# Reshaping a minibinder against a Paenibacillus GyrI-like protein

The target was a GyrI-like small molecule binding domain-containing protein from Paenibacillus, possibly represented by just one domain. Its site combined a helix, a strand and several loops, with aromatic side chains set among polar ones.

Target sequence: MMAMIRFIEEPKSFVLYGHSKIHVEGTPYSEDVKALMGNLWGDIQTHGLAHRGINHMVYEAGGRVFAGVELEPSSAESGKHGMERLQVTLSHYLYGKHIGPYDRLCETYDAMRAQLAAHGKTDTPPLVEVYGHWSDDPAKLETEIFMSCE

Starting binder, 64 residues in three helices: MKELMEKAAKRISALAKKLSPKSREYFENKFQGFMLAALDMTPEEFEKENDEIVEEVLKRIKEE

Co-folded model of the target and the binder:
């Protein structure tokens, strides 16, 4: 599974601006994603923020779910956005790149979990999903998954 | 449900091309979040929310 899944020990850091919430048990995480991304892009439009255009979802311990983007320095430093700044660093993680429709992401996650099991490792928070630019051709969608592990 | 999502994506893409670059960016990113959320929706929930997005895009096109 391929050439698109590998263990990485070189540290990776993200510095993101956006919003978080605590996941409500018994509700789908997709509701969190929709709500947080809606708030994020509403704020970007309202405040005219300069950004890099790539949506990130971060899932942390304690059920914290965060949606955000990288902001250009001028916008990040302005203080006008009211957004939360999140810095996430992964030291040991499994990297997976999914090319294709979002409804097949579960297949990539299954392959990643099989790799963890085969190496005696366990995933731990955080989990970061990086979504490439939107395309109406599902074969072109790209999703990068950074799954922290021990 | 897959066919419904694909048709919706093509429709939104075509409509969003009629918008200014900034408005197109906003709607494409909003739609990306919707499509991720759609993985947990019934077809009825999907169609209702998709109709709302389409109406919003059409309104923005008229304003521009």
């Amino acid at each position: 599974m391929m050439a698109m899944i590998r263990f990485i020990e070189e540290p990776k850091s993200f510095v993101l601006y956006g919003h978080s919430k605590i996941h409500v048990e018994g509700t789908p995480y997709s509701e969190d994603v929709k709500a947080l991304m809606g708030n994020l892009w509403g704020d970007i439009q309202t405040h005219g923020l300069a950004h890099r255009g790539i949506n990130h979802m971060v899932y942390e311990a304690g059920g914290r779910v965060f949606a955000g983007v990288e902001l250009e320095p001028s916008s990040a430093e302005s203080g006008k956005h009211g957004m939360e700044r999140l810095q996430v660093t992964l030291s040991h993680y499994l990297y997976g790149k999914h090319i294709g429709p979002y409804d097949r992401l579960c297949e990539t996650y299954d392959a990643m979990r099989a790799q963890l099991a085969a190496h005696g490792k366990t995933d731990t928070p955080p989990l970061v999903e990086v979504y490439g630019h939107w395309s109406d051709d599902p074969a072109k969608l790209e999703t990068e998954i950074f799954m922290s592990c021990e | 449900m897959k066919e419904l999502m694909e048709k919706a994506a093509k429709r939104i893409s075509a409509l969003a091309k009629k918008l200014s670059p900034k408005s197109r960016e906003y709607f494409e990113n909003k739609f990306q979040g919707f499509m991720l959320a759609a993985l947990d929706m019934t077809p009825e929930e999907f169609e209702k929310e998709n109709d709302e997005i389409v109406e919003e895009v059409l309104k923005r096109i008229k304003e521009e």

Structures and binding outcomes alike came from computation, and none was measured in the lab. Each variant was made from, and compared with, the best binder so far, called the template.

## The central helix and its flanks

A9N with Q32L sent computed binding sharply down. On the binder's second helix, Gln32 had hydrogen-bonded to target Asn55, Tyr102 and the Gly132 backbone, bonds that leucine's side chain cannot make. The binder docked differently, with Leu32 against target Ser30 and Val33, while first-helix position 9 left target Trp134 and Asp136 for Lys34. Losing the glutamine was a plausible cause, though neither mutation was tested alone.

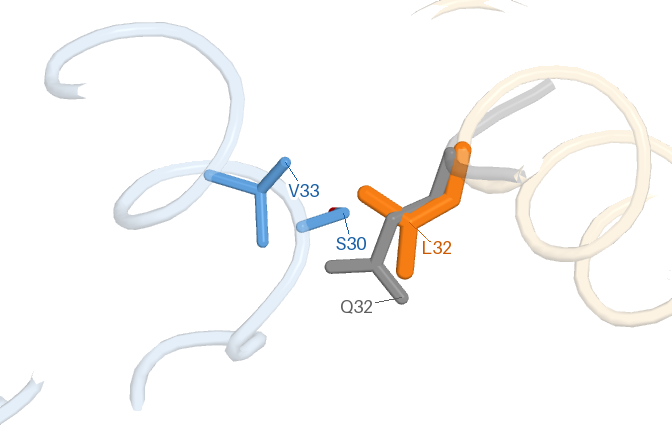
Q32L near target Ser30 and Val33, with the old binder laid onto the new pose, the old side chain gray, the new one orange and target residues blue. Here and below, any dashes link polar atoms that lie close in one sampled model; a bond that most other predictions lack is treated as absent in the text.

Y26A and N29V together made a poorer predicted binder. Binder Tyr26 had rested on target Trp41 and Gln45, whereas alanine only grazed Trp41. Binder Val29 still met Trp41, but bonded to target Asn55 through its backbone in place of the asparagine side chain. Stripping an aromatic ring from beside the tryptophan probably contributed.

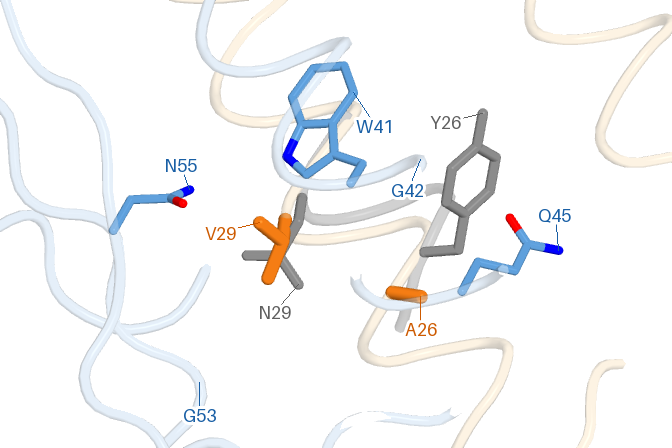
Y26A and N29V beside target Trp41, Gln45 and Asn55.

A9S with L39G was predicted to stabilize the complex, and both mutations entered the template. Binder Ser9 lay against target Trp134 and Asp136, as alanine had. In the loop after the binder's second helix, Gly39 gave up leucine's contacts with target Tyr102 and Asp103, while binder Gln32 and Leu36 newly reached target Met37. A more flexible loop may have let the helix settle, but the contacts offered no clear explanation.

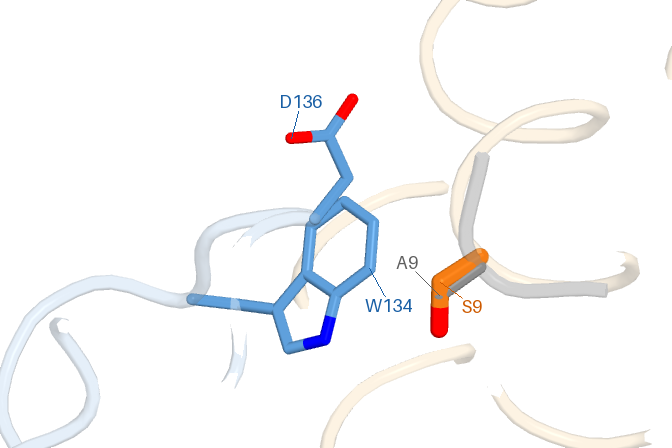
A9S beside target Trp134 and Asp136.

## The second helix and the loop beyond it

With F34E and L36V, the modelled interaction got weaker. Binder position 34 only brushed target Lys34, before and after. Binder Leu36 had filled a largely nonpolar patch of target Val33, Met37, Tyr102 and Tyr131, but the shorter valine reached only the tyrosines. That suggested a need for length here, although F34E could also have cost something.

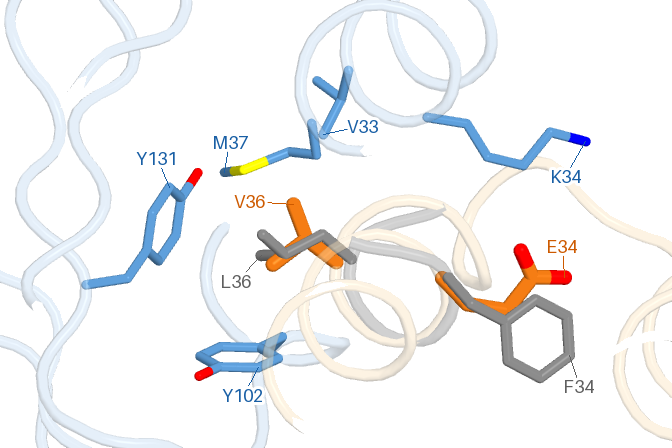
F34E and L36V with target Val33, Lys34, Met37, Tyr102 and Tyr131.

D40N alone left the design far less likely to bind, by the model. Asp40, in the binder's loop, had touched target Pro28 and hydrogen-bonded to Ser30. Asparagine is similar in size but neutral, so the charged carboxylate, a stronger hydrogen-bond acceptor, seemed to matter. The variant could not be placed reliably, leaving its contacts unknown.

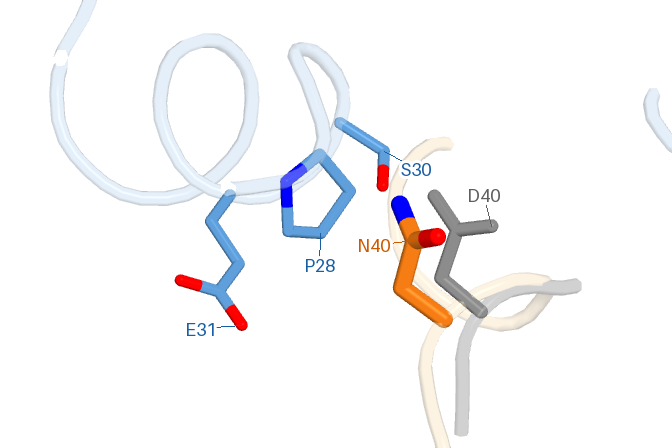
D40N, laid onto the template's pose, near target Pro28, Ser30 and Glu31.

N29F paired with L36V lowered computed binding. Binder Phe29 spread across target Trp41, His51 and Gly53 but lost the hydrogen bond to Asn55, and binder Val36 fell short of target Met37. Either loss could have mattered, and the added ring evidently did not compensate.

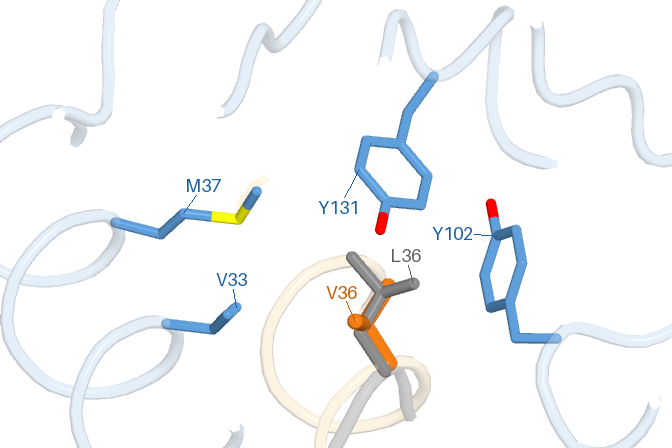
L36V among target Val33, Met37, Tyr102 and Tyr131.

F31E and D40W were predicted to destabilize the complex severely. Binder Phe31 had leaned on target Trp134; glutamate kept contact and added a hydrogen bond, but put a charge where a nonpolar ring had been. Binder Trp40 lay against target Pro28 and Ser30 without bonding to the serine. This fitted a need for the carboxylate, though F31E may have shared the blame.

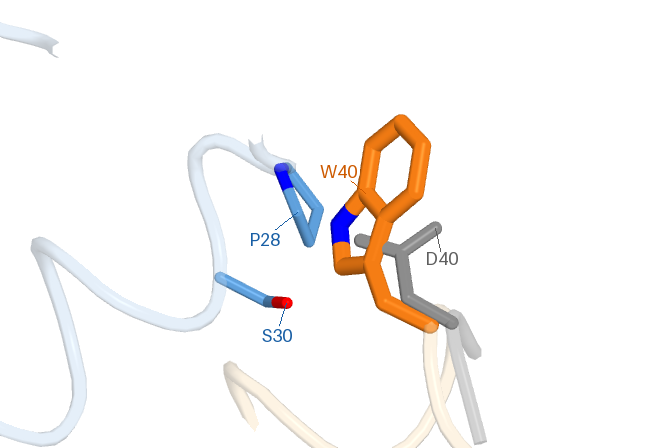
D40W beside target Pro28 and Ser30.

N29D with D40G gave a much poorer predicted binder. In the template, these binder positions had hydrogen-bonded to target Asn55 and Ser30, respectively. No trustworthy arrangement emerged for the variant, so new contacts could not be read, but the D40N result pointed toward the missing aspartate at 40.

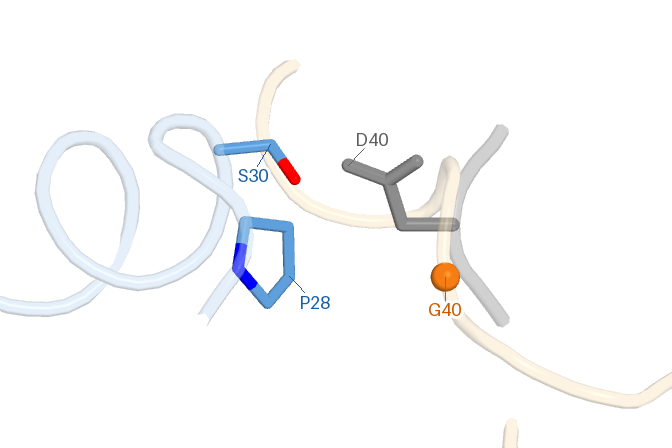
D40G, laid onto the template's pose, near target Pro28 and Ser30.

## Around the target's Asp136 and Trp41

K10Y and R60N left computed binding about the same, and the template was kept. On the binder's first helix, Lys10 had formed a salt bridge with target Asp136, which tyrosine scarcely reached. On its third helix, Asn60 lost arginine's hydrogen bond to target Gln45. Both links appeared dispensable here, perhaps because water competes well for exposed polar groups.

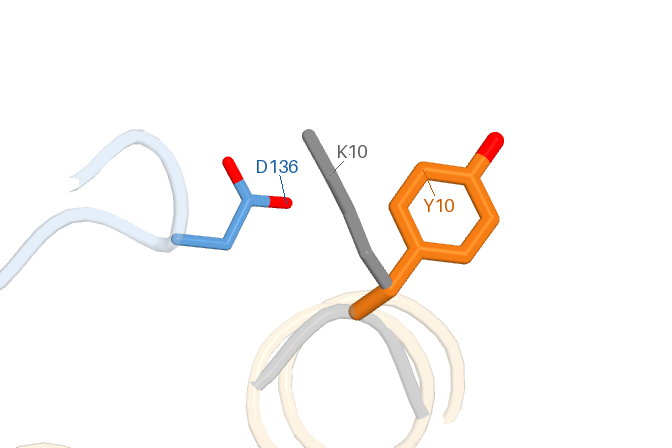
K10Y beside target Asp136.

Y26F strengthened the modelled interaction and was carried forward. Without its hydroxyl, the binder's ring still lay on target Trp41 and Gln45. Its neighbors adjusted: binder Asn29 gained contact with target Gly53 and bonded to Asn55 through its backbone instead of its side chain, while binder Glu25 left Trp41 and touched target His51 without its former hydrogen bond. The less polar ring may have seated this stretch of helix better.

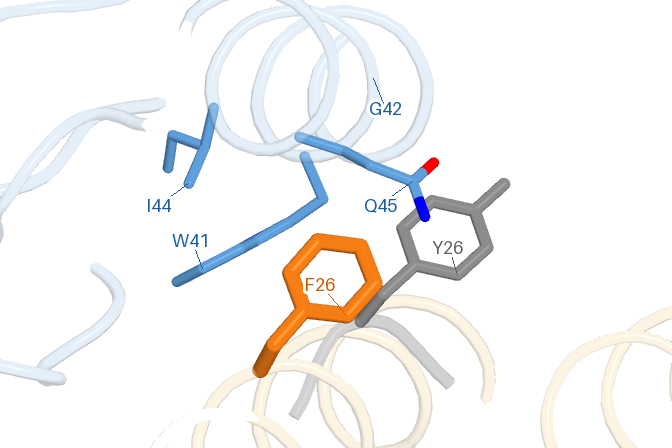
Y26F with target Trp41, Ile44 and Gln45.

## The target's tyrosine pair and Trp134

After K10Q and L36F, computed binding fell steeply. Binder Gln10 lost the salt bridge to target Asp136, while binder Phe36 kept target Tyr102 and Tyr131 and added Val33. Since losing that bridge had been tolerated earlier, the bulky, rigid ring was the likelier problem, although its contacts did not show why.

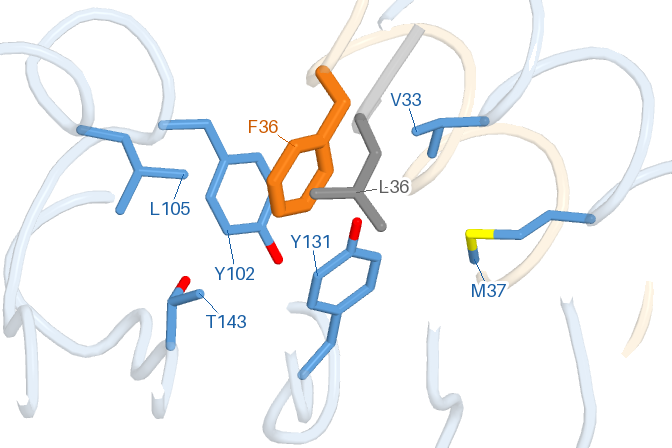
L36F among target Val33, Met37, Tyr102 and Tyr131.

E28D with R60F made the modelled interaction much weaker. Binder Asp28 still touched target Trp134, and binder position 60 remained only marginally in contact with target Gln45. Elsewhere, binder Ser9 and Ser13 both came away from Trp134. Shortening the acid may have disturbed the packing around that ring, but the mutated residues' own contacts explained little.

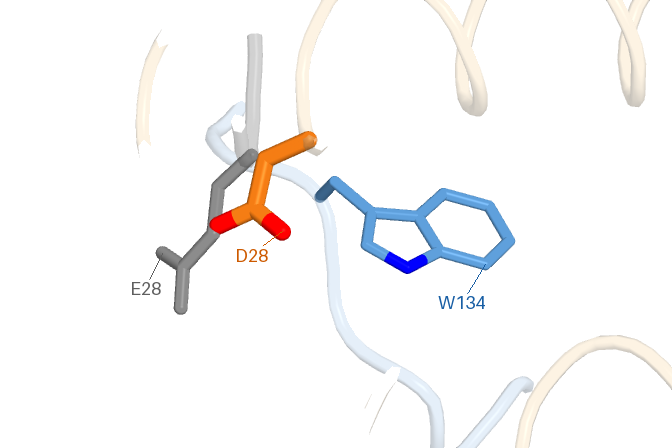
E28D beside target Trp134.

## Along the second helix, from the target's Gly53 loop

E25L and N29S made the design more likely to bind, by the model, and both joined the template. Binder Leu25 kept glutamate's contact with target His51 and extended to Gly53. Binder Ser29 preserved asparagine's contacts with target Trp41, Gly53 and Asn55, and added a hydrogen bond to the Gly53 backbone. Binder Phe26 also reached target Ile44. A small polar residue beside a nonpolar one plausibly fitted this loop more closely, but neither could be credited alone.

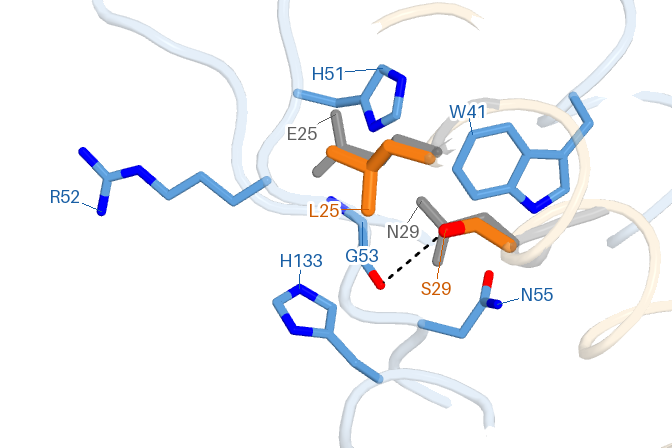
E25L and N29S with target Trp41, His51, Gly53 and Asn55.

K10R plus F26Q was predicted to destabilize the complex. Despite keeping a positive charge, binder Arg10 did not retain the salt bridge to target Asp136. Binder Gln26 stayed on target Trp41 and Gln45 but lost Ile44. An amide probably suited this partly nonpolar surface less well than a ring, and new hydrogen bonds from binder Lys30 and Glu56 to target Gln45 did not offset the losses.

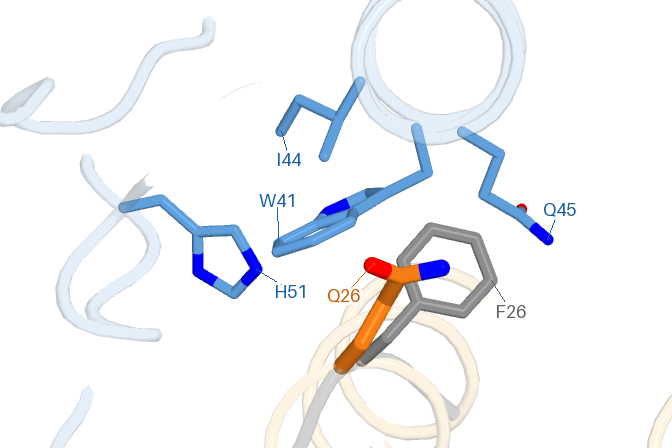
F26Q with target Trp41, Ile44 and Gln45.

With L36N and D40E, computed binding went down. Binder Asn36 kept target Tyr131 but lost Tyr102, whereas binder Glu40 preserved the hydrogen bond to target Ser30. A polar residue in a nonpolar patch was the likelier cost. The drop was milder than in the other variants at position 40, consistent with the carboxylate being useful.

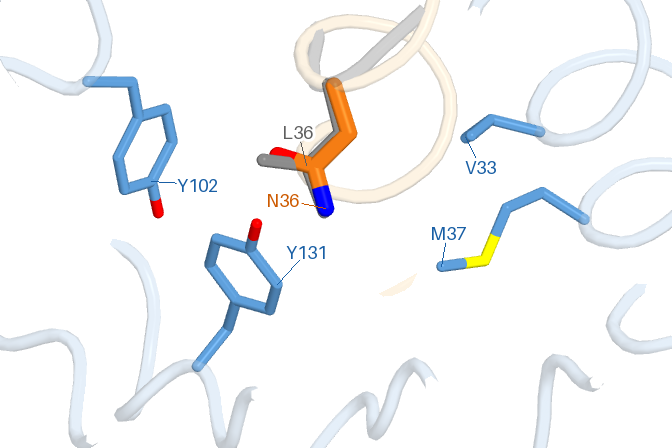
L36N among target Val33, Met37, Tyr102 and Tyr131.

F26Y and Q32M produced a far poorer predicted binder. Binder Tyr26 added hydrogen bonds to target Gln45 and the Trp41 backbone. Binder Met32 nestled among target Asn55, Tyr102, Tyr131 and Trp134, but made none of glutamine's hydrogen bonds. As with Q32L, nonpolar contact seemed no substitute for that network, although undoing Y26F may have added to the loss.

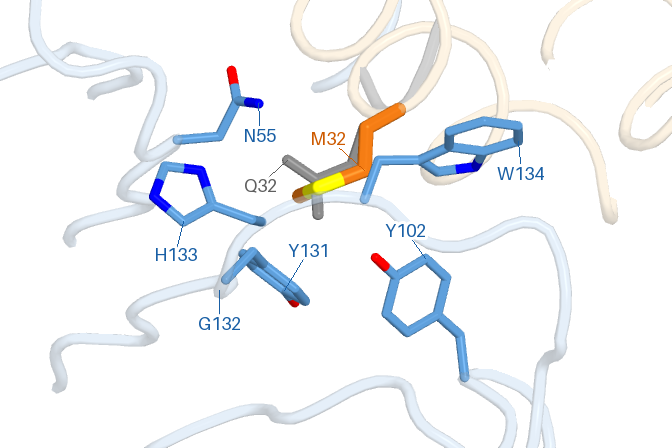
Q32M with target Asn55, Tyr102, Tyr131, Gly132 and Trp134.

## The whole interface

The best design carried A9S, E25L, Y26F, N29S and L39G. It was a far better predicted binder than the start, and its interface was modelled with confidence.

Final sequence: MKELMEKASKRISALAKKLSPKSRLFFESKFQGFMLAAGDMTPEEFEKENDEIVEEVLKRIKEE

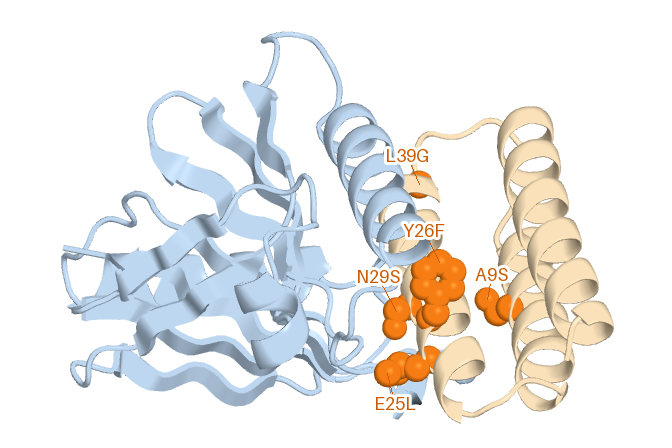
The final complex, with the target pale blue, the binder pale orange and side chains that differ from the start as orange spheres.

The predictions favored an interface carried by the binder's second helix and the following loop. Its apparent polar anchors were Gln32, bonding to target Asn55, Tyr102 and Gly132, and a carboxylate at binder position 40, facing target Ser30. Nonpolar packing was best served by binder Leu36 on target Tyr102 and Tyr131, and binder Phe26 on target Trp41 and Ile44. Binder Leu25 and Ser29 were favored as a pair at the target's Gly53 loop, and binder Ser9 and Gly39 likewise only as a pair. Binder Glu28 and Phe31 seemed worth keeping around target Trp134.

The predictions argued against a neutral residue at binder position 40, a nonpolar one at 32, a smaller, bulkier or polar replacement at 36, and loss of the ring at 26. Of these warnings, only the first rested on a mutation tested alone.